# Nanobody mutations against a DUF982 domain-containing protein

The target, a DUF982 domain-containing protein: MPINQLLKGCERTPEEIELLNKAFDNALHLLGVLDRDDPLCRMVARDVIDICAAGTNDPRKIAKIAVERMGLR

The starting nanobody (numbered sequentially, not by an antibody scheme): QVQLVETGGGLVQPGGSLRLSCAASGFTVGKYIMGWARQVPGKGLEWVSRIFNKNGALYQDSVKGRFTISRDNAKSTVYLQMNSLKPEDTAVYYCAKGPEPDYSEDTLWGQGTQVTVSS

Here is the predicted structure of the unmutated complex.
């Protein structure tokens, strides 16, 4: 899982990891990602983590912001 | 109505080149993430490349350096230049329009164009 890979060595609670994975899965669904080998997966995971760290803790809202950021590239 | 039509597929020898075109109608191409996916025989559908609104591009590792995605907003067309083709690139290639920025619509797919790389 890209979330777990990006958090390696970083202490997070199980609840926080679950939140990040939910947000990640929602964002991938909204972007139409078909498989985990898609290079978009790593980019989305990084954005999800950063958005969560900035204070947003609703997985649907995090996913929405992450998808919006992808569209601005 | 929104429509994507792929052309440019065909039979080509290994090491050869093809350019795929995706003619889009019914929407402003530059407002969406656009891309190409492919259906490899015996495997599921996989993303090949995406082009973002500011023309940043992503590529699957297996095609990076060989394929180039581009977009001509004036012609409402997305291209995939495929160089150094290999037998494993044989697939039906689909153009895709990314979802609405507000998540109201899913990815739209074209009908596909066959690419066959064989001796």

All structures and outcomes here come from computation, not from experiment.

## Tyr59 to Ala

Q: Is Tyr59 to Ala, in the binder's CDR2, a predicted gain-of-affinity mutation?

A: No, predicted affinity is about unchanged. The starting design has no reliably modelled binding mode, and Ala59 only grazes target Pro39, so the contacts reveal little. The parent sequence keeps Tyr59.

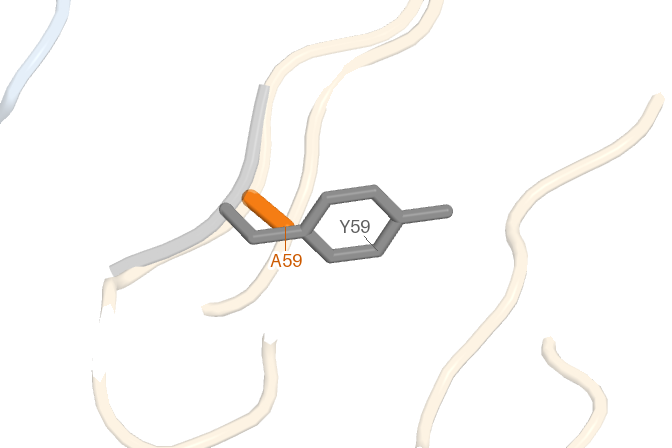
Tyr59 to Ala, with the old side chain gray and the new one orange; target residues, blue in close-ups, are too distant to appear here. Each close-up shows one of several predicted models, with close polar atoms joined by dashes; the text follows the consensus of the predictions, so the two can differ.

## Gly56 to Asn

Q: In what direction, if any, would Gly56 to Asn in CDR2 move predicted binding?

A: No direction; it stays about level. The binder cannot be placed reliably with either residue, leaving no contacts to compare. Gly56 stays.

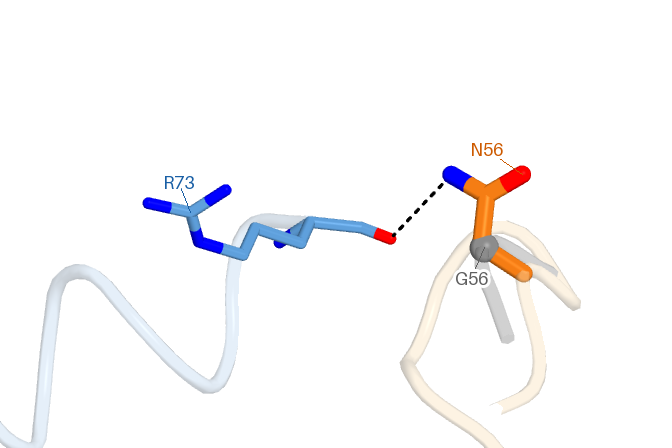
Gly56 to Asn, with target Arg73.

## Pro99 to Thr

Q: If Pro99 to Thr were made in CDR3, would you expect a stronger or weaker binder?

A: Weaker, by prediction. Removing proline may loosen the loop, but neither design docks convincingly, so contacts cannot explain the loss. Pro99 stays.

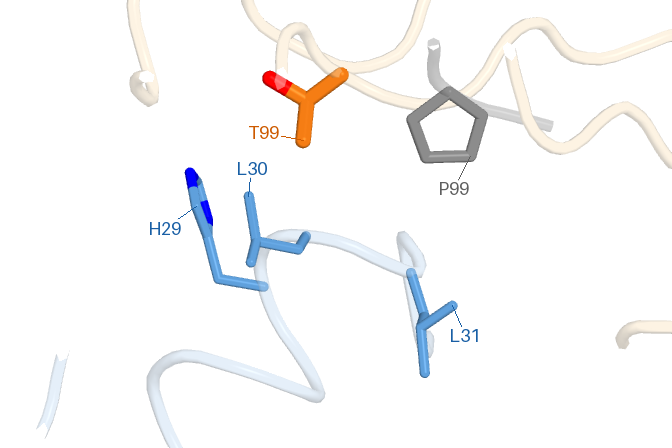
Pro99 to Thr, with target His29, Leu30 and Leu31.

## Leu58 to Tyr

Q: Would Leu58 to Tyr in CDR2 disrupt predicted binding?

A: No, it greatly enhances predicted binding. The binder, previously without a clear placement, now has one. Tyr58 rests against target Leu40 and Met43 and hydrogen-bonds to the backbone of target Met70. Tyrosine probably suits this spot because its ring covers nonpolar side chains while its hydroxyl offers a bond that leucine's side chain cannot. This variant becomes the parent sequence.

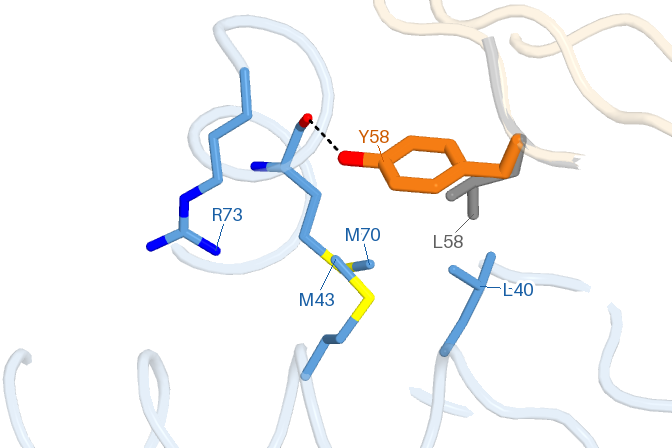
Leu58 to Tyr, with the old binder laid onto the new pose, beside target Leu40, Met43, Met70 and Arg73.

## Phe52 to Leu

Q: Is Phe52 to Leu in CDR2 a predicted gain-of-affinity mutation?

A: No, it sharply reduces predicted affinity. Phe52 nestles against target Leu31, Val67, Met70 and Gly71, whereas the leucine variant has no dependable placement. Leucine is also hydrophobic, so this patch seems to need the ring's size or flat shape. Phe52 stays.

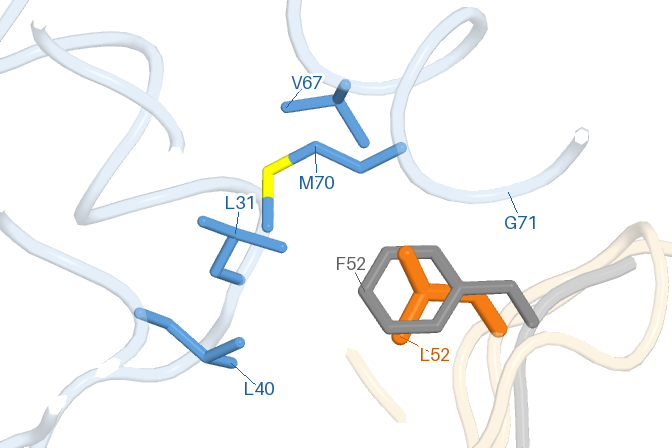
Phe52 to Leu, with target Leu31, Leu40, Val67, Met70 and Gly71.

## Asp106 to Thr

Q: Which way, if any, would Asp106 to Thr in CDR3 move predicted binding?

A: Neither way; it stays roughly put. Both side chains merely brush target His29, which suggests that the charge matters little. The backbone of binder Glu105 gains a hydrogen bond to that histidine, without evident benefit. Asp106 stays.

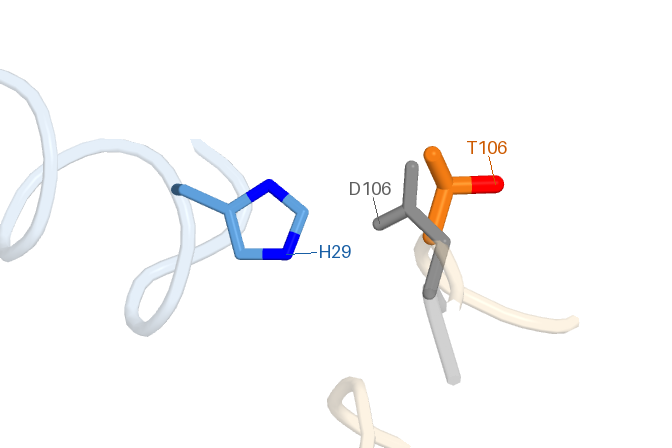
Asp106 to Thr, with target His29.

## Tyr103 to Phe

Q: If Tyr103 to Phe were made in CDR3, would you expect a stronger or weaker binder?

A: Neither; the prediction is comparable to before. Both rings lie against target Asn26, His29, Leu30 and Arg60. Removing the hydroxyl costs a hydrogen bond to the Arg60 backbone, which therefore appears dispensable. Tyr103 stays.

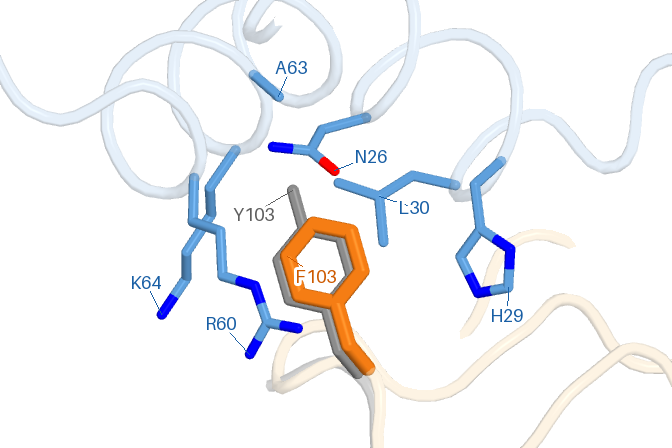
Tyr103 to Phe, with target Asn26, His29, Leu30, Arg60, Ala63 and Lys64.

## Tyr103 to Arg

Q: Would Tyr103 to Arg in CDR3 disrupt predicted binding?

A: No, modelled binding looks undisturbed. Arginine gives up tyrosine's packing and hydrogen bond, keeping only a glancing contact with target Arg60. The contacts do not explain this tolerance; perhaps the binder is anchored mainly elsewhere. Tyr103 again stays.

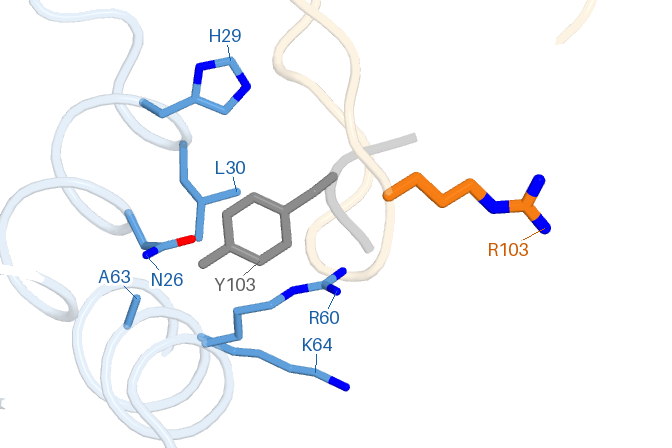
Tyr103 to Arg, with target Asn26, His29, Leu30, Arg60, Ala63 and Lys64.

## Arg50 to Phe

Q: Is Arg50 to Phe in CDR2 a predicted gain-of-affinity mutation?

A: No, predicted affinity drops steeply. Arg50 forms a salt bridge with target Asp38, hydrogen-bonds to the backbone of target Leu31 and leans on target Leu40. A phenyl ring can make neither polar interaction, which may be why the variant no longer docks convincingly. Arg50 stays.

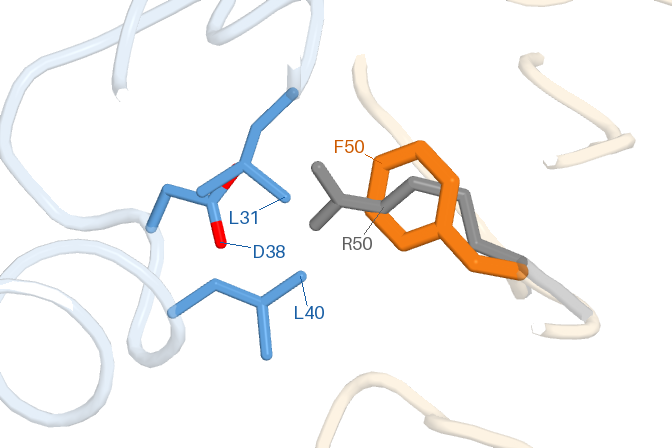
Arg50 to Phe, laid onto the parent's pose, with target Leu31, Asp38 and Leu40.

## Arg50 to Lys

Q: In what direction, if any, would Arg50 to Lys in CDR2 move predicted binding?

A: Downward, by a long way. Lysine keeps the positive charge, yet the binder's placement becomes uncertain. Arginine's longer reach and branched guanidinium group are probably what let it engage the target's Asp38 and Leu31 backbone together. The mutation is not kept.

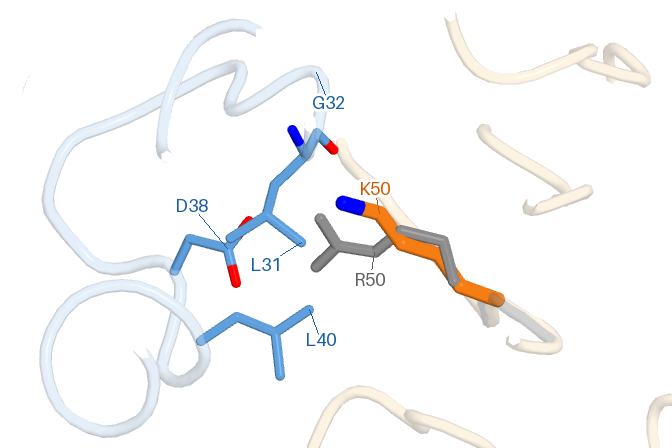
Arg50 to Lys, laid onto the parent's pose, with target Leu31, Gly32, Asp38 and Leu40.

## Lys54 to Glu

Q: If Lys54 to Glu were made in CDR2, would you expect a stronger or weaker binder?

A: Much weaker, by prediction. Lys54 lies along target Gly71 and Leu72, near the C-terminus, and with glutamate no clear binding mode emerges. The shorter nonpolar stem or reversed charge may be responsible, though Lys54 has no salt bridge to account for so large a loss. Lys54 stays.

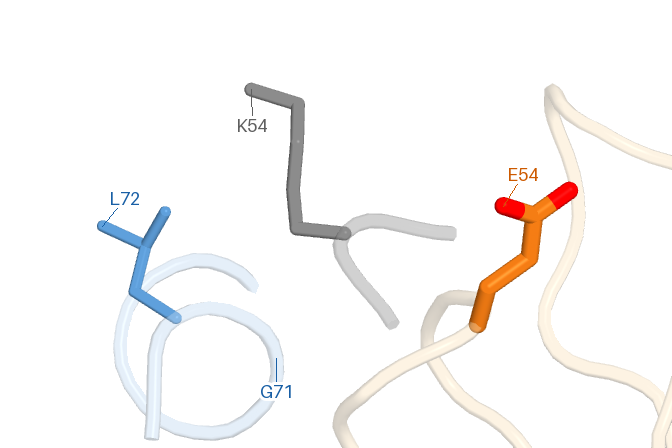
Lys54 to Glu, laid onto the parent's pose, with target Gly71 and Leu72.

## Phe52 to Tyr

Q: Would Phe52 to Tyr in CDR2 disrupt predicted binding?

A: Yes, modelled binding is severely disrupted. Phenylalanine's fit against target Leu31, Val67, Met70 and Gly71 gives way to an uncertain placement. This nonpolar patch may have neither room nor a partner for a hydroxyl. Together with the leucine result, that suggests a close match to Phe52, which stays.

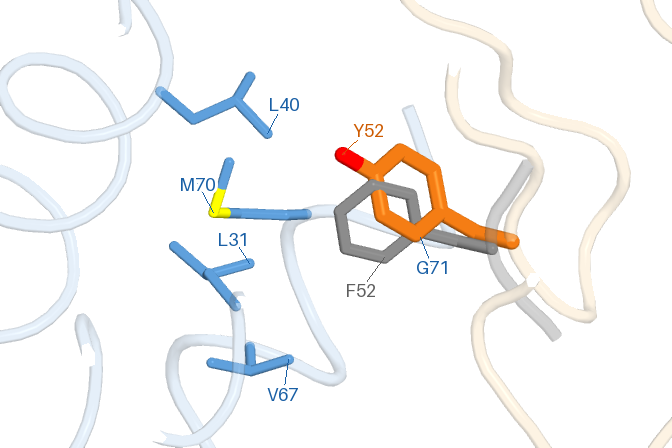
Phe52 to Tyr, laid onto the parent's pose, with target Leu31, Leu40, Val67, Met70 and Gly71.

## Gly56 to Asn, alongside Tyr58

Q: With Tyr58 now in the parent sequence, is Gly56 to Asn a predicted gain-of-affinity mutation?

A: No, predicted affinity is essentially unchanged. Gly56 makes a backbone-to-backbone hydrogen bond with target Gly71. Asn56 instead bonds to the backbone of target Met70 and sits against target Gly71 and Arg73, while binder Asp106 gains a hydrogen bond to target His29. The new interactions may simply offset the old one. Gly56 stays.

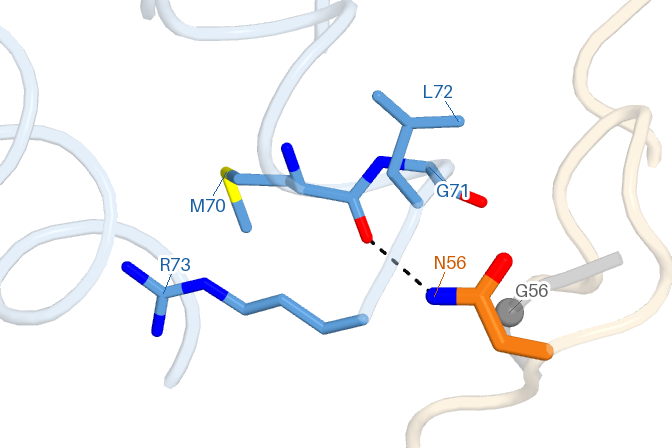
Gly56 to Asn, with target Met70, Gly71, Leu72 and Arg73.

## Asp102 to Lys

Q: Which way, if any, would Asp102 to Lys in CDR3 move predicted binding?

A: Sharply downward. Asp102 only skims target Arg60, too faint a contact to explain why the variant loses its defined placement. Charges act at a distance, however, so lysine may turn attraction to that arginine into repulsion. Asp102 stays.

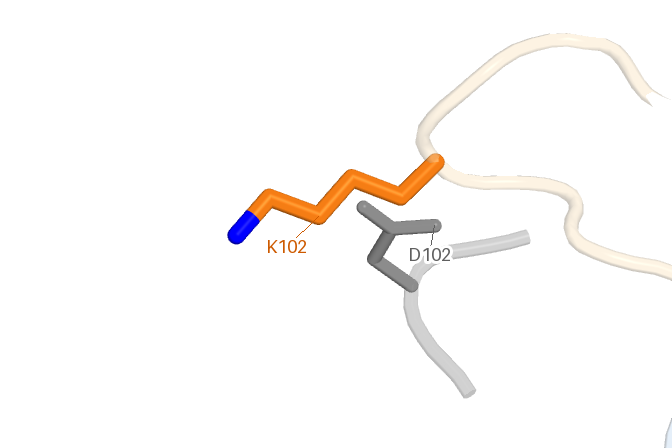
Asp102 to Lys, laid onto the parent's pose, with no target residue close enough to draw.

## Arg50 to Ile

Q: If Arg50 to Ile were made in CDR2, would you expect a stronger or weaker binder?

A: Far weaker, by prediction, and without a trustworthy binding mode. Isoleucine is short, branched and nonpolar. It might suit target Leu40, but it cannot replace arginine's bonds to the target's Asp38 and Leu31 backbone, the likely source of the loss. Arg50 stays.

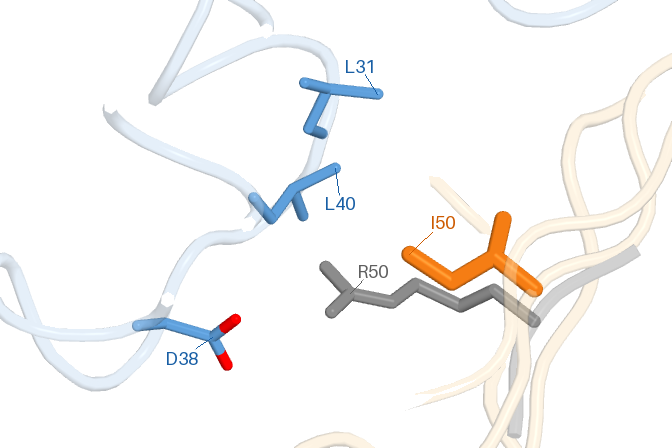
Arg50 to Ile, with target Leu31, Asp38 and Leu40.

## Gly56 to Arg

Q: Would Gly56 to Arg in CDR2 disrupt predicted binding?

A: No, it enhances predicted binding. In place of glycine's backbone hydrogen bond to target Gly71, Arg56 rests on that residue and bonds to the backbone of Arg73, the target's last residue. A long, positively charged hydrogen-bond donor plausibly suits the oxygens at this end of the chain. The variant, carrying Arg56 and Tyr58, becomes the parent sequence.

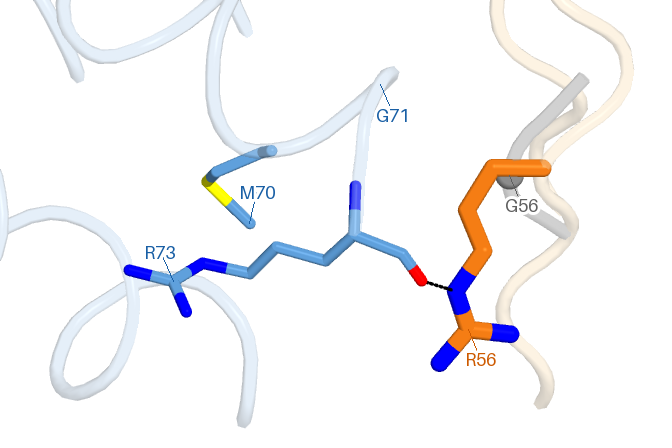
Gly56 to Arg, with target Met70, Gly71 and Arg73.

## Arg50 to Leu

Q: Is Arg50 to Leu in CDR2 a predicted gain-of-affinity mutation?

A: No, it greatly reduces predicted affinity. Leucine cannot supply the salt bridge to target Asp38 or the hydrogen bond to target Leu31, and the complex becomes ill-defined. Binder Arg56 apparently does not compensate. Arg50 stays.

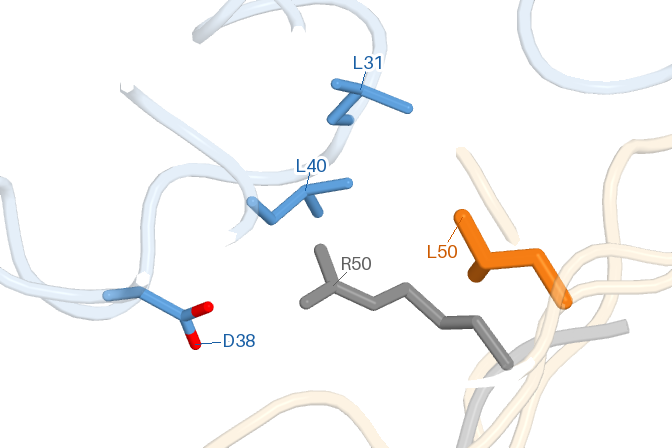
Arg50 to Leu, with target Leu31, Asp38 and Leu40.

## Arg56 to Phe

Q: In what direction, if any, would Arg56 to Phe in CDR2 move predicted binding?

A: Steeply downward. Phe56 lies against target Arg73 but loses the hydrogen bond to its backbone and the contact with target Gly71. Packing also disappears between binder Trp47 and target Gly32, binder Tyr58 and target Met70, and binder Pro99 and target His29. The rigid ring may therefore shift the whole binder. Arg56 stays.

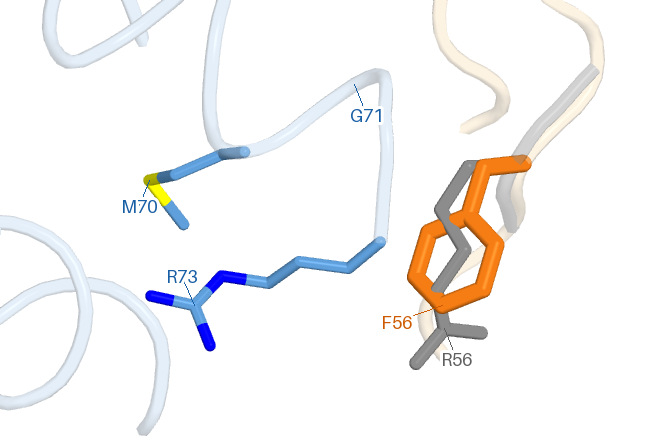
Arg56 to Phe, with target Met70, Gly71 and Arg73.

## Leu58 to Tyr with Gly56 to Arg

The best design carries these two mutations and is predicted to bind far better than the starting nanobody, through a confidently modelled interface.

Its sequence: QVQLVETGGGLVQPGGSLRLSCAASGFTVGKYIMGWARQVPGKGLEWVSRIFNKNRAYYQDSVKGRFTISRDNAKSTVYLQMNSLKPEDTAVYYCAKGPEPDYSEDTLWGQGTQVTVSS

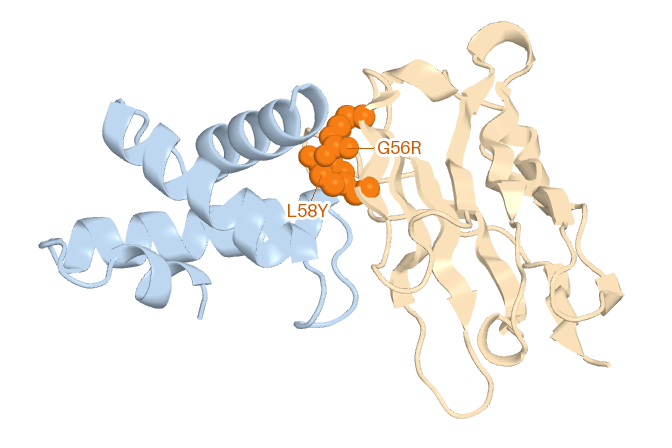
The final complex, with the target pale blue, the binder pale orange, and the side chains from Gly56 to Arg and Leu58 to Tyr as orange spheres.

## What this target wants from a binder

The predictions favor an interface anchored by CDR2. At binder position 50 they favor arginine, which links target Asp38 to the Leu31 backbone. At 52 they favor phenylalanine, which in the final model meets target Leu31, Leu40, Met70 and Gly71. Tyrosine at 58 brings the largest predicted gain, covering target Leu40 and Met43 and bonding to the Met70 backbone. Long, positive side chains at binder positions 54 and 56 appear to suit the target's C-terminal stretch.

In CDR3, Pro99 and Tyr103 cover target His29 and Leu30, although positions 103 and 106 tolerate the replacements tried. Framework Leu45, Trp47 and Trp109 gather around target Leu34, but no variant tests their importance.

The predictions argue against lysine or nonpolar residues at binder position 50, leucine or tyrosine at 52, phenylalanine at 56, and charge reversal at 54 or 102. Threonine at 99 is also disfavored, though it is tested only in the starting design. At positions 50 and 52, even close chemical relatives fare poorly, so the predictions favor keeping the exact side chain.